Researcher: The target is the 16S rRNA methyltransferase RsmD from a Bacillota bacterium: MRRYWLMRIIGGSQRHRMIKLPTVRETRATRDAVREAIFSALGSLVTDKVVLDLFAGSGAFGLEALSRGARLSIMSDHNDRCIATINENLQTLKFENGIVWHLDYLKALKRIKTENLMVDIVFLDPPYLDNLCEPVIAMLFKDNLLTEHGIIITETQKPIMIDELMFSKVRYYKYGITRVTIMWR

The starting design is a 69-residue minibinder: MIIRIPFELRGRRYEIEVDTDNEFEVLAAIYLGMMLKTDVSKLSPEERERREQKMLDFAEEMLKFREIG

Modelled complex:
């Protein structure tokens, strides 16, 4: 019998609620610790903010942000199973301020531009085989999609090539093979 | 179409080749351009050298890149 993989919301209004994971590329070991560390570093900066989860997977980051008081979470993924999972999790958690886009990352960024949206917090957890973080950062700046005090968060296995002079602050964290970089505009 | 973009670091000249129909390459070139335009006057010589090496590593990894005369 096949079982769903589960993860919990760590904080906020939905603390301890369980969400489903898609079966694609899931490892559970340090994910709670990584997500807790990211949101601890963000603190109250999540409140009333627009969050973009650009490679959303199960929506774990975007849903955590909503639980912690984000104004809006846009969760995008190109994978059908990820989209189905995010929608199911939104329904389970009864969030009305989660938006799901079945779009690849470039189309999602272009949609933000054409709809005249701006985002406060961007989370990038691209597939480990792709060098997508730097191109996405370039597009966020090129098209002015990030608010004045916006934050970019990357979760990668390889170091990303960050020009720290482009940001007011940069913090680096490592959890096993997982690297988290938080960049403040 | 294929364009070639020259740049200079520490007196050495380099070139990247960009296919303007490849959006990944275009965005990577834009990122490199942002790094080239950044004011480095407040960096120490050592910090500047490390940053310049990062720029070369990025160009080599993400783009078609070579040193030119």
């Amino acid at each position: 019998m096949r079982r769903y993989w589960l993860m919990r919301i760590i904080g906020g209004s939905q603390r301890h609620r369980m969400i489903k994971l898609p079966t694609v590329r899931e490892t559970r070991a340090t994910r709670d610790a990584v997500r807790e560390a990211i949101f601890s570093a963000l603190g109250s900066l999540v409140t009333d903010k627009v969050v973009l989860d650009l490679f959303a997977g199960s929506g774990a980051f975007g849903l955590e942000a909503l639980s912690r008081g984000a104004r809006l979470s846009i969760m995008s993924d190109h994978n059908d199973r990820c989209i189905a999972t995010i929608n199911e999790n939104l329904q389970t958690l009864k969030f009305e301020n989660g938006i799901v886009w079945h779009l690849d990352y470039l189309k999602a960024l272009k949609r933000i531009k054409t709809e005249n949206l701006m985002v406060d917090i961007v989370f990038l957890d691209p597939p480990y085989l792709d060098n997508l973080c730097e191109p996405v950062i370039a597009m966020l700046f090129k098209d002015n999609l990030l608010t004045e005090h916006g934050i970019i968060i990357t979760e990668t296995q390889k170091p990303i090539m960050i020009d720290e002079l482009m940001f007011s602050k940069v913090r680096y964290y490592k959890y096993g093979i997982t690297r988290v970089t938080i960049m403040w505009r | 179409m294929i364009i070639r973009i020259p740049f200079e670091l520490r007196g050495r000249r380099y070139e990247i080749e960009v296919d303007t129909d490849n959006e990944f390459e275009v965005l990577a070139a834009i990122y490199l351009g942002m790094m080239l335009k950044t004011d480095v006057s407040k960096l120490s010589p050592e910090e500047r050298e490390r940053r310049e090496q990062k720029m070369l590593d990025f160009a080599e990894e993400m783009l078609k890149f070579r040193e030119i005369g």

Where do they meet?

Modeller: Two binder helices and a loop cover a mostly helical target surface that includes Glu134, Pro135, Ala138 and Met139, bordered by loop residues Asn131, Met161 and Asp163. Every residue we discuss numbered above 100 is the target's; the rest are the binder's. All structures and outcomes here are computed predictions, unconfirmed by experiment.

Researcher: The binder's Phe24 rests against Asn131, Leu132 and Pro135. Does the F24H mutant bind more tightly or more loosely?

Modeller: More tightly, by prediction, so it becomes the reference, the design we build on and compare against. His24 keeps Pro135, lets go of Leu132 and hydrogen-bonds to the Asn131 backbone. A polar ring probably suits that loop better.

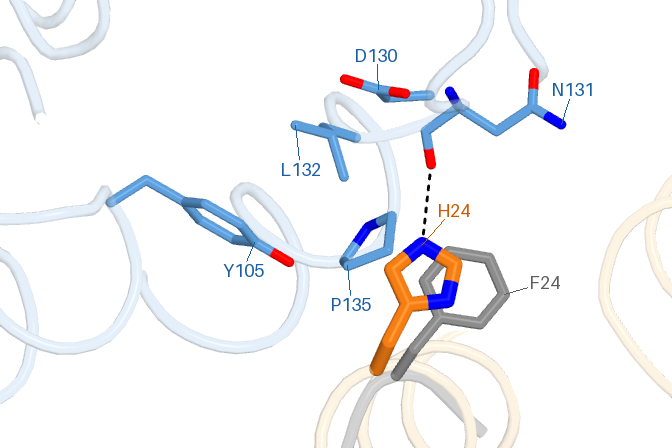
F24H beside target Asn131, Leu132 and Pro135, with the old side chain gray, the new one orange and target residues blue. These views use one predicted model apiece and draw its polar contacts as dashes; only those that persist from model to model count as bonds in the text.

Researcher: Arg51 forms a salt bridge with Asp163 and touches Leu165. True or false: R51H strengthens binding.

Modeller: False; predicted binding is essentially unchanged, and Arg51 stays. His51 only grazes Asp163, but new hydrogen bonds from Thr38 to Asp163 and from Lys54 to the Ile162 backbone may compensate.

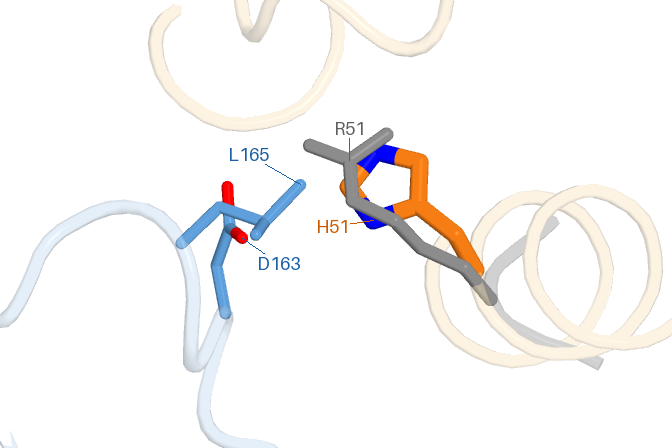
R51H beside target Asp163 and Leu165.

Researcher: Leu27, in the first helix, lies against Pro135 and Met139. Does L27I cost us anything?

Modeller: Yes, a great deal of predicted binding, so Leu27 stays. The mutant cannot be placed reliably on the target, leaving no contacts to interpret. Isoleucine branches closer to the backbone, which may fit this helical position poorly.

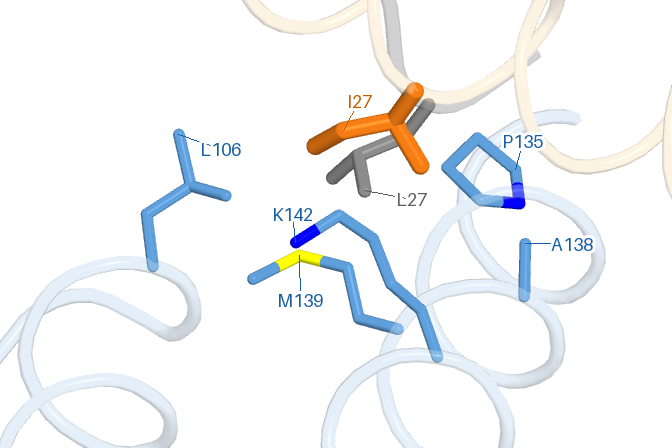
L27I near target Pro135, Ala138 and Met139.

Researcher: Tyr31 contacts Glu134, Ile137, Ala138 and Met166, and hydrogen-bonds to the Met161 backbone. Is Y31Q likely to be harmful?

Modeller: Yes, it is predicted to be very harmful, and the reference stands. No dependable binding arrangement emerges. Glutamine can hydrogen-bond, but presumably lacks the ring's reach and packing surface.

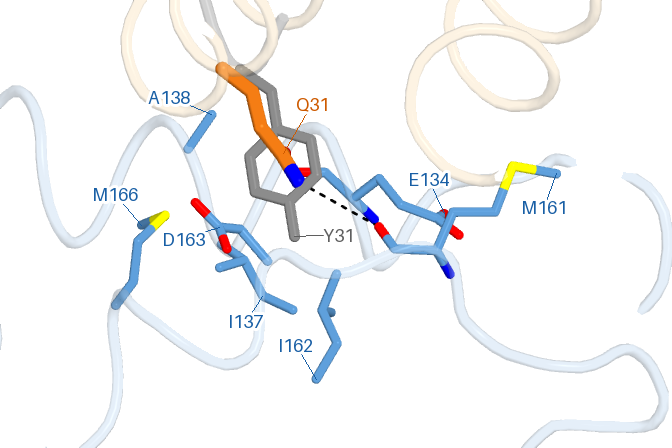
Y31Q among target Glu134, Ile137, Ala138, Met161 and Met166.

Researcher: Should I expect a boost from Y31F, at that same tyrosine?

Modeller: No, expect a steep decline; Tyr31 stays. Phenylalanine keeps the ring's contacts and adds Ile162, but has no hydroxyl for the Met161 backbone. That suggests the hydrogen bond matters beyond the packing.

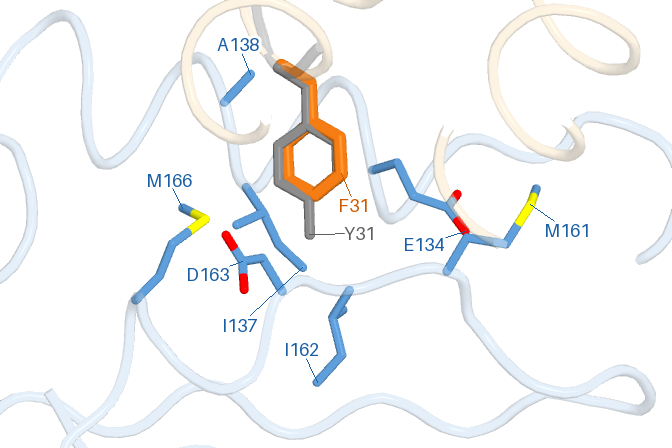
Y31F among target Glu134, Ile137, Met161 and Ile162.

Researcher: Ala28, in the first helix, has no consistent target contact. Does A28T bind more tightly or more loosely than the reference?

Modeller: More tightly in the prediction, and it joins F24H in the reference. Thr28 just brushes Pro135, while the binder's Met62 loses its contact with that proline. These contacts do not explain the gain.

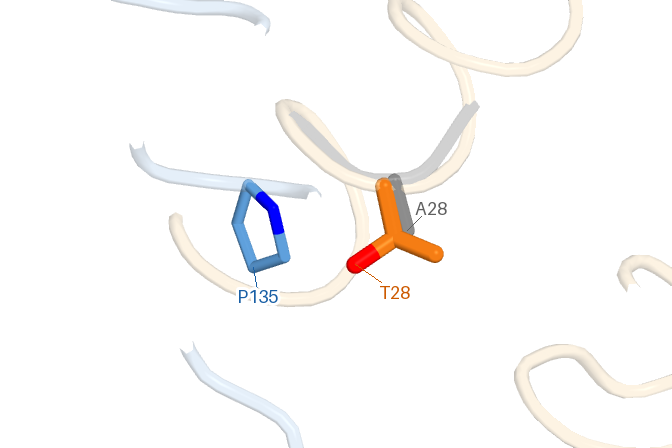
A28T beside target Pro135.

Researcher: With Thr28 present, Tyr31 retains its packing and its bond to Met161. True or false: Y31F strengthens binding in this setting.

Modeller: False; modelled binding gets weaker, so we keep tyrosine. Phe31 holds the old packing partners plus Met161 and Ile162, and Thr38 gains a hydrogen bond to Asp163. Apparently these cannot replace the hydroxyl's bond.

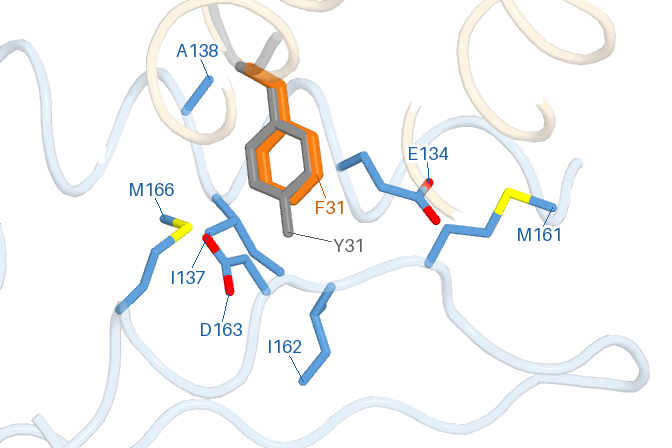
Y31F in the Thr28 design, near target Ala138, Met161, Ile162 and Met166.

Researcher: Met62, in the second helix, leans on Asn131. Does M62R cost any binding?

Modeller: No, it gains predicted binding and enters the reference. Arg62 still touches Asn131, adding a hydrogen bond to its backbone and a salt bridge with Glu134. A long, positive side chain seems well matched to this polar, acidic patch.

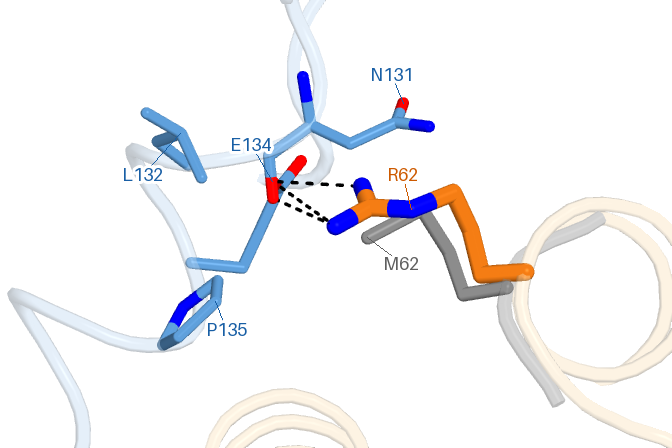
M62R beside target Asn131 and Glu134.

Researcher: Phe58, a turn earlier, sits against Glu134 and Met161. Is F58M likely to hurt?

Modeller: Yes, weaker binding is predicted, and Phe58 stays. Met58 reaches the same partners, but Tyr31 and Met35 lose their packing against Met161. Despite new contacts elsewhere, a flexible chain may support this cluster less well than a broad nonpolar ring.

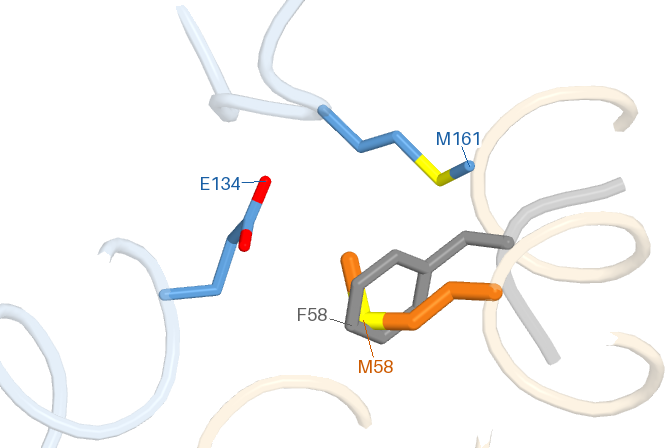
F58M beside target Glu134 and Met161.

Researcher: Arg62 engages both Asn131 and Glu134. Should I expect R62K to boost binding?

Modeller: No, expect a decline; arginine remains. Lys62 keeps the salt bridge and touches Asn131 but loses the backbone hydrogen bond, and several binder contacts with Met161 disappear. Charge alone seems insufficient, perhaps because arginine's forked tip can serve both partners at once.

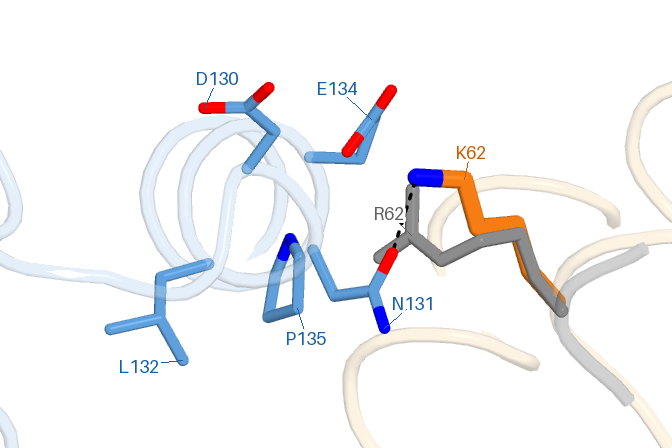
R62K beside target Asn131 and Glu134.

Researcher: Arg51 pairs with Asp163 and rests on Leu165. Is the R51K mutant tighter or looser?

Modeller: Neither; it is predicted to bind about as well, so the reference is unchanged. Lys51 preserves both interactions, which probably explains the tolerance. Arg62 also loses its Asn131 hydrogen bond here, so that bond may not be the whole explanation for R62K.

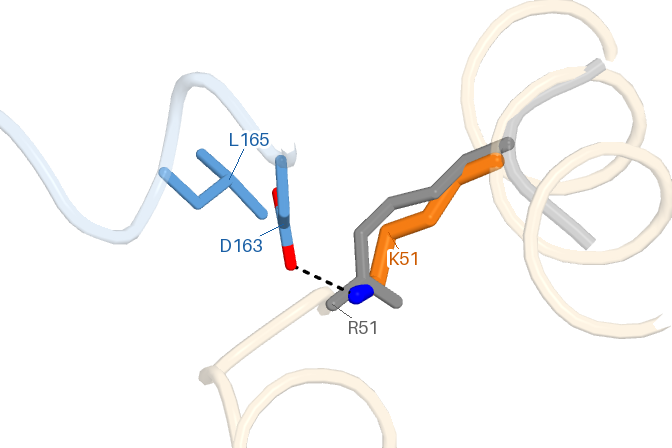
R51K beside target Asp163 and Leu165.

Researcher: Back to Leu27, on Pro135 and Met139. True or false: L27A strengthens binding.

Modeller: False; computed binding weakens, and leucine stays. Ala27 still touches both residues, but its lone methyl group probably covers less of this hydrophobic surface.

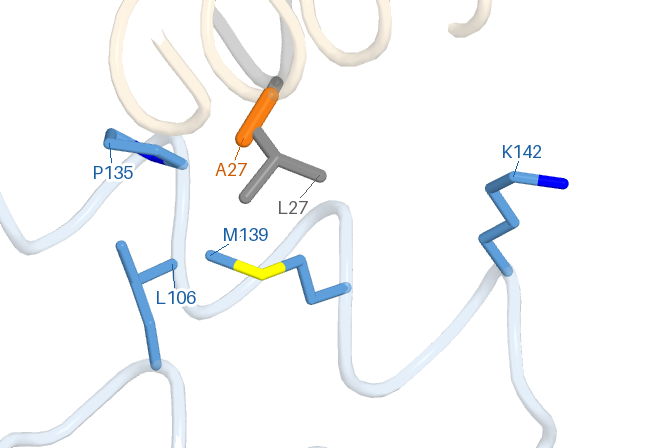
L27A near target Pro135 and Met139.

Researcher: Does L27K, a replacement of the same leucine on that surface, cost us anything?

Modeller: Yes, the predicted loss is large, and it is not kept. Lys27 reaches Pro135 and Met139, but His24 loses its hold on both Asn131 and Pro135. A charge on this nonpolar patch is probably unfavorable and may unsettle its neighbors.

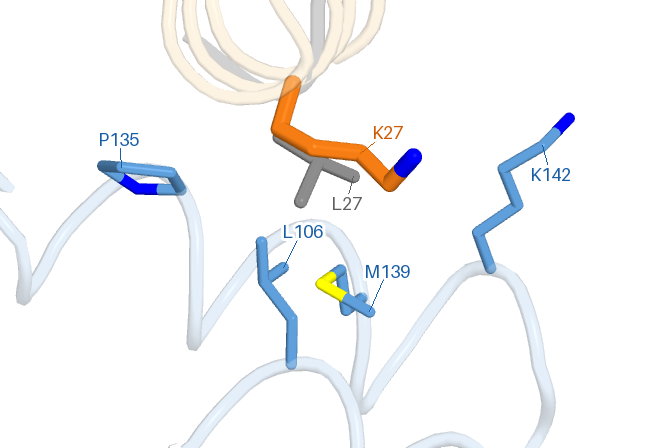
L27K near target Pro135, Met139 and Lys142.

Researcher: Phe58 spans Glu134 and Met161. Is F58H likely to be harmful?

Modeller: Yes, severely so in the prediction, and Phe58 remains. His58 touches Met161 but not Glu134, and Arg62 loses its bond to the Asn131 backbone. A smaller, more polar ring seems a poor substitute here.

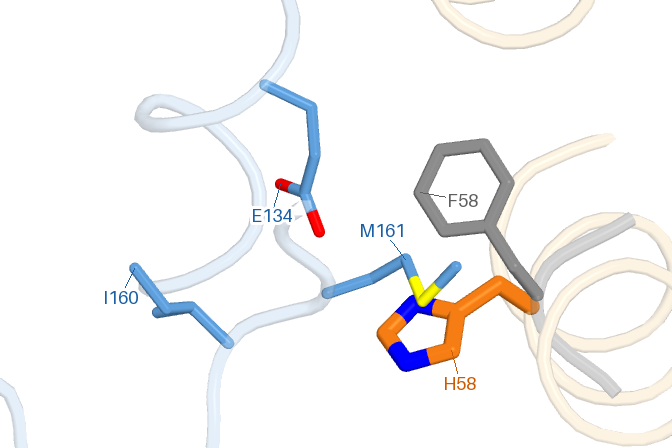
F58H near target Glu134, Ile160 and Met161.

Researcher: Ile30, in the first helix, lies along Lys142. Should I expect a boost from I30V?

Modeller: No, expect no real change; Ile30 stays. Val30 contacts Ala138 instead, plausibly trading one modest contact for another.

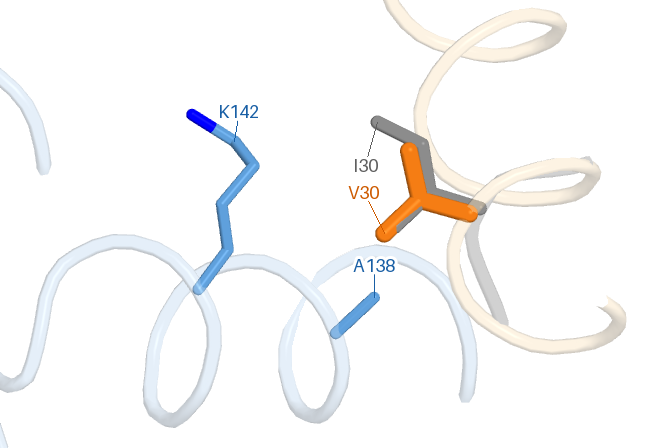
I30V beside target Ala138 and Lys142.

Researcher: Which design comes out best overall?

Modeller: The one carrying F24H, A28T and M62R, predicted to bind far better than the start, with a confidently modelled interface: MIIRIPFELRGRRYEIEVDTDNEHEVLTAIYLGMMLKTDVSKLSPEERERREQKMLDFAEERLKFREIG

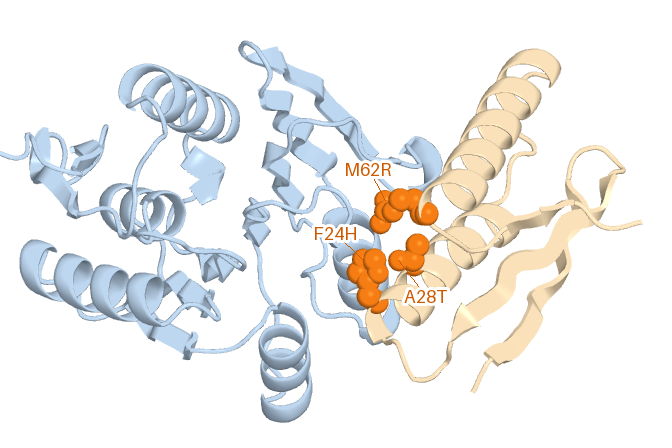
The final complex, with the target pale blue, the binder pale orange and the side chains from F24H, A28T and M62R as orange spheres.

Researcher: What does this target want from a binder?

Modeller: The predictions favor a closely fitted nonpolar center with polar contacts around it. Leucine at binder position 27 covers Pro135 and Met139, tyrosine at 31 combines ring packing with a bond to the Met161 backbone, and phenylalanine at 58 spans Glu134 and Met161. Near Asn131, they favor histidine at 24 and arginine at 62, which also pairs with Glu134. Threonine at 28 helps for unclear reasons, while positions 30 and 51 tolerate the replacements tried.

They disfavor shrinking or charging Leu27 or moving its branch point, removing the hydroxyl or ring of Tyr31, putting a flexible or polar side chain at 58, and exchanging Arg62 for lysine.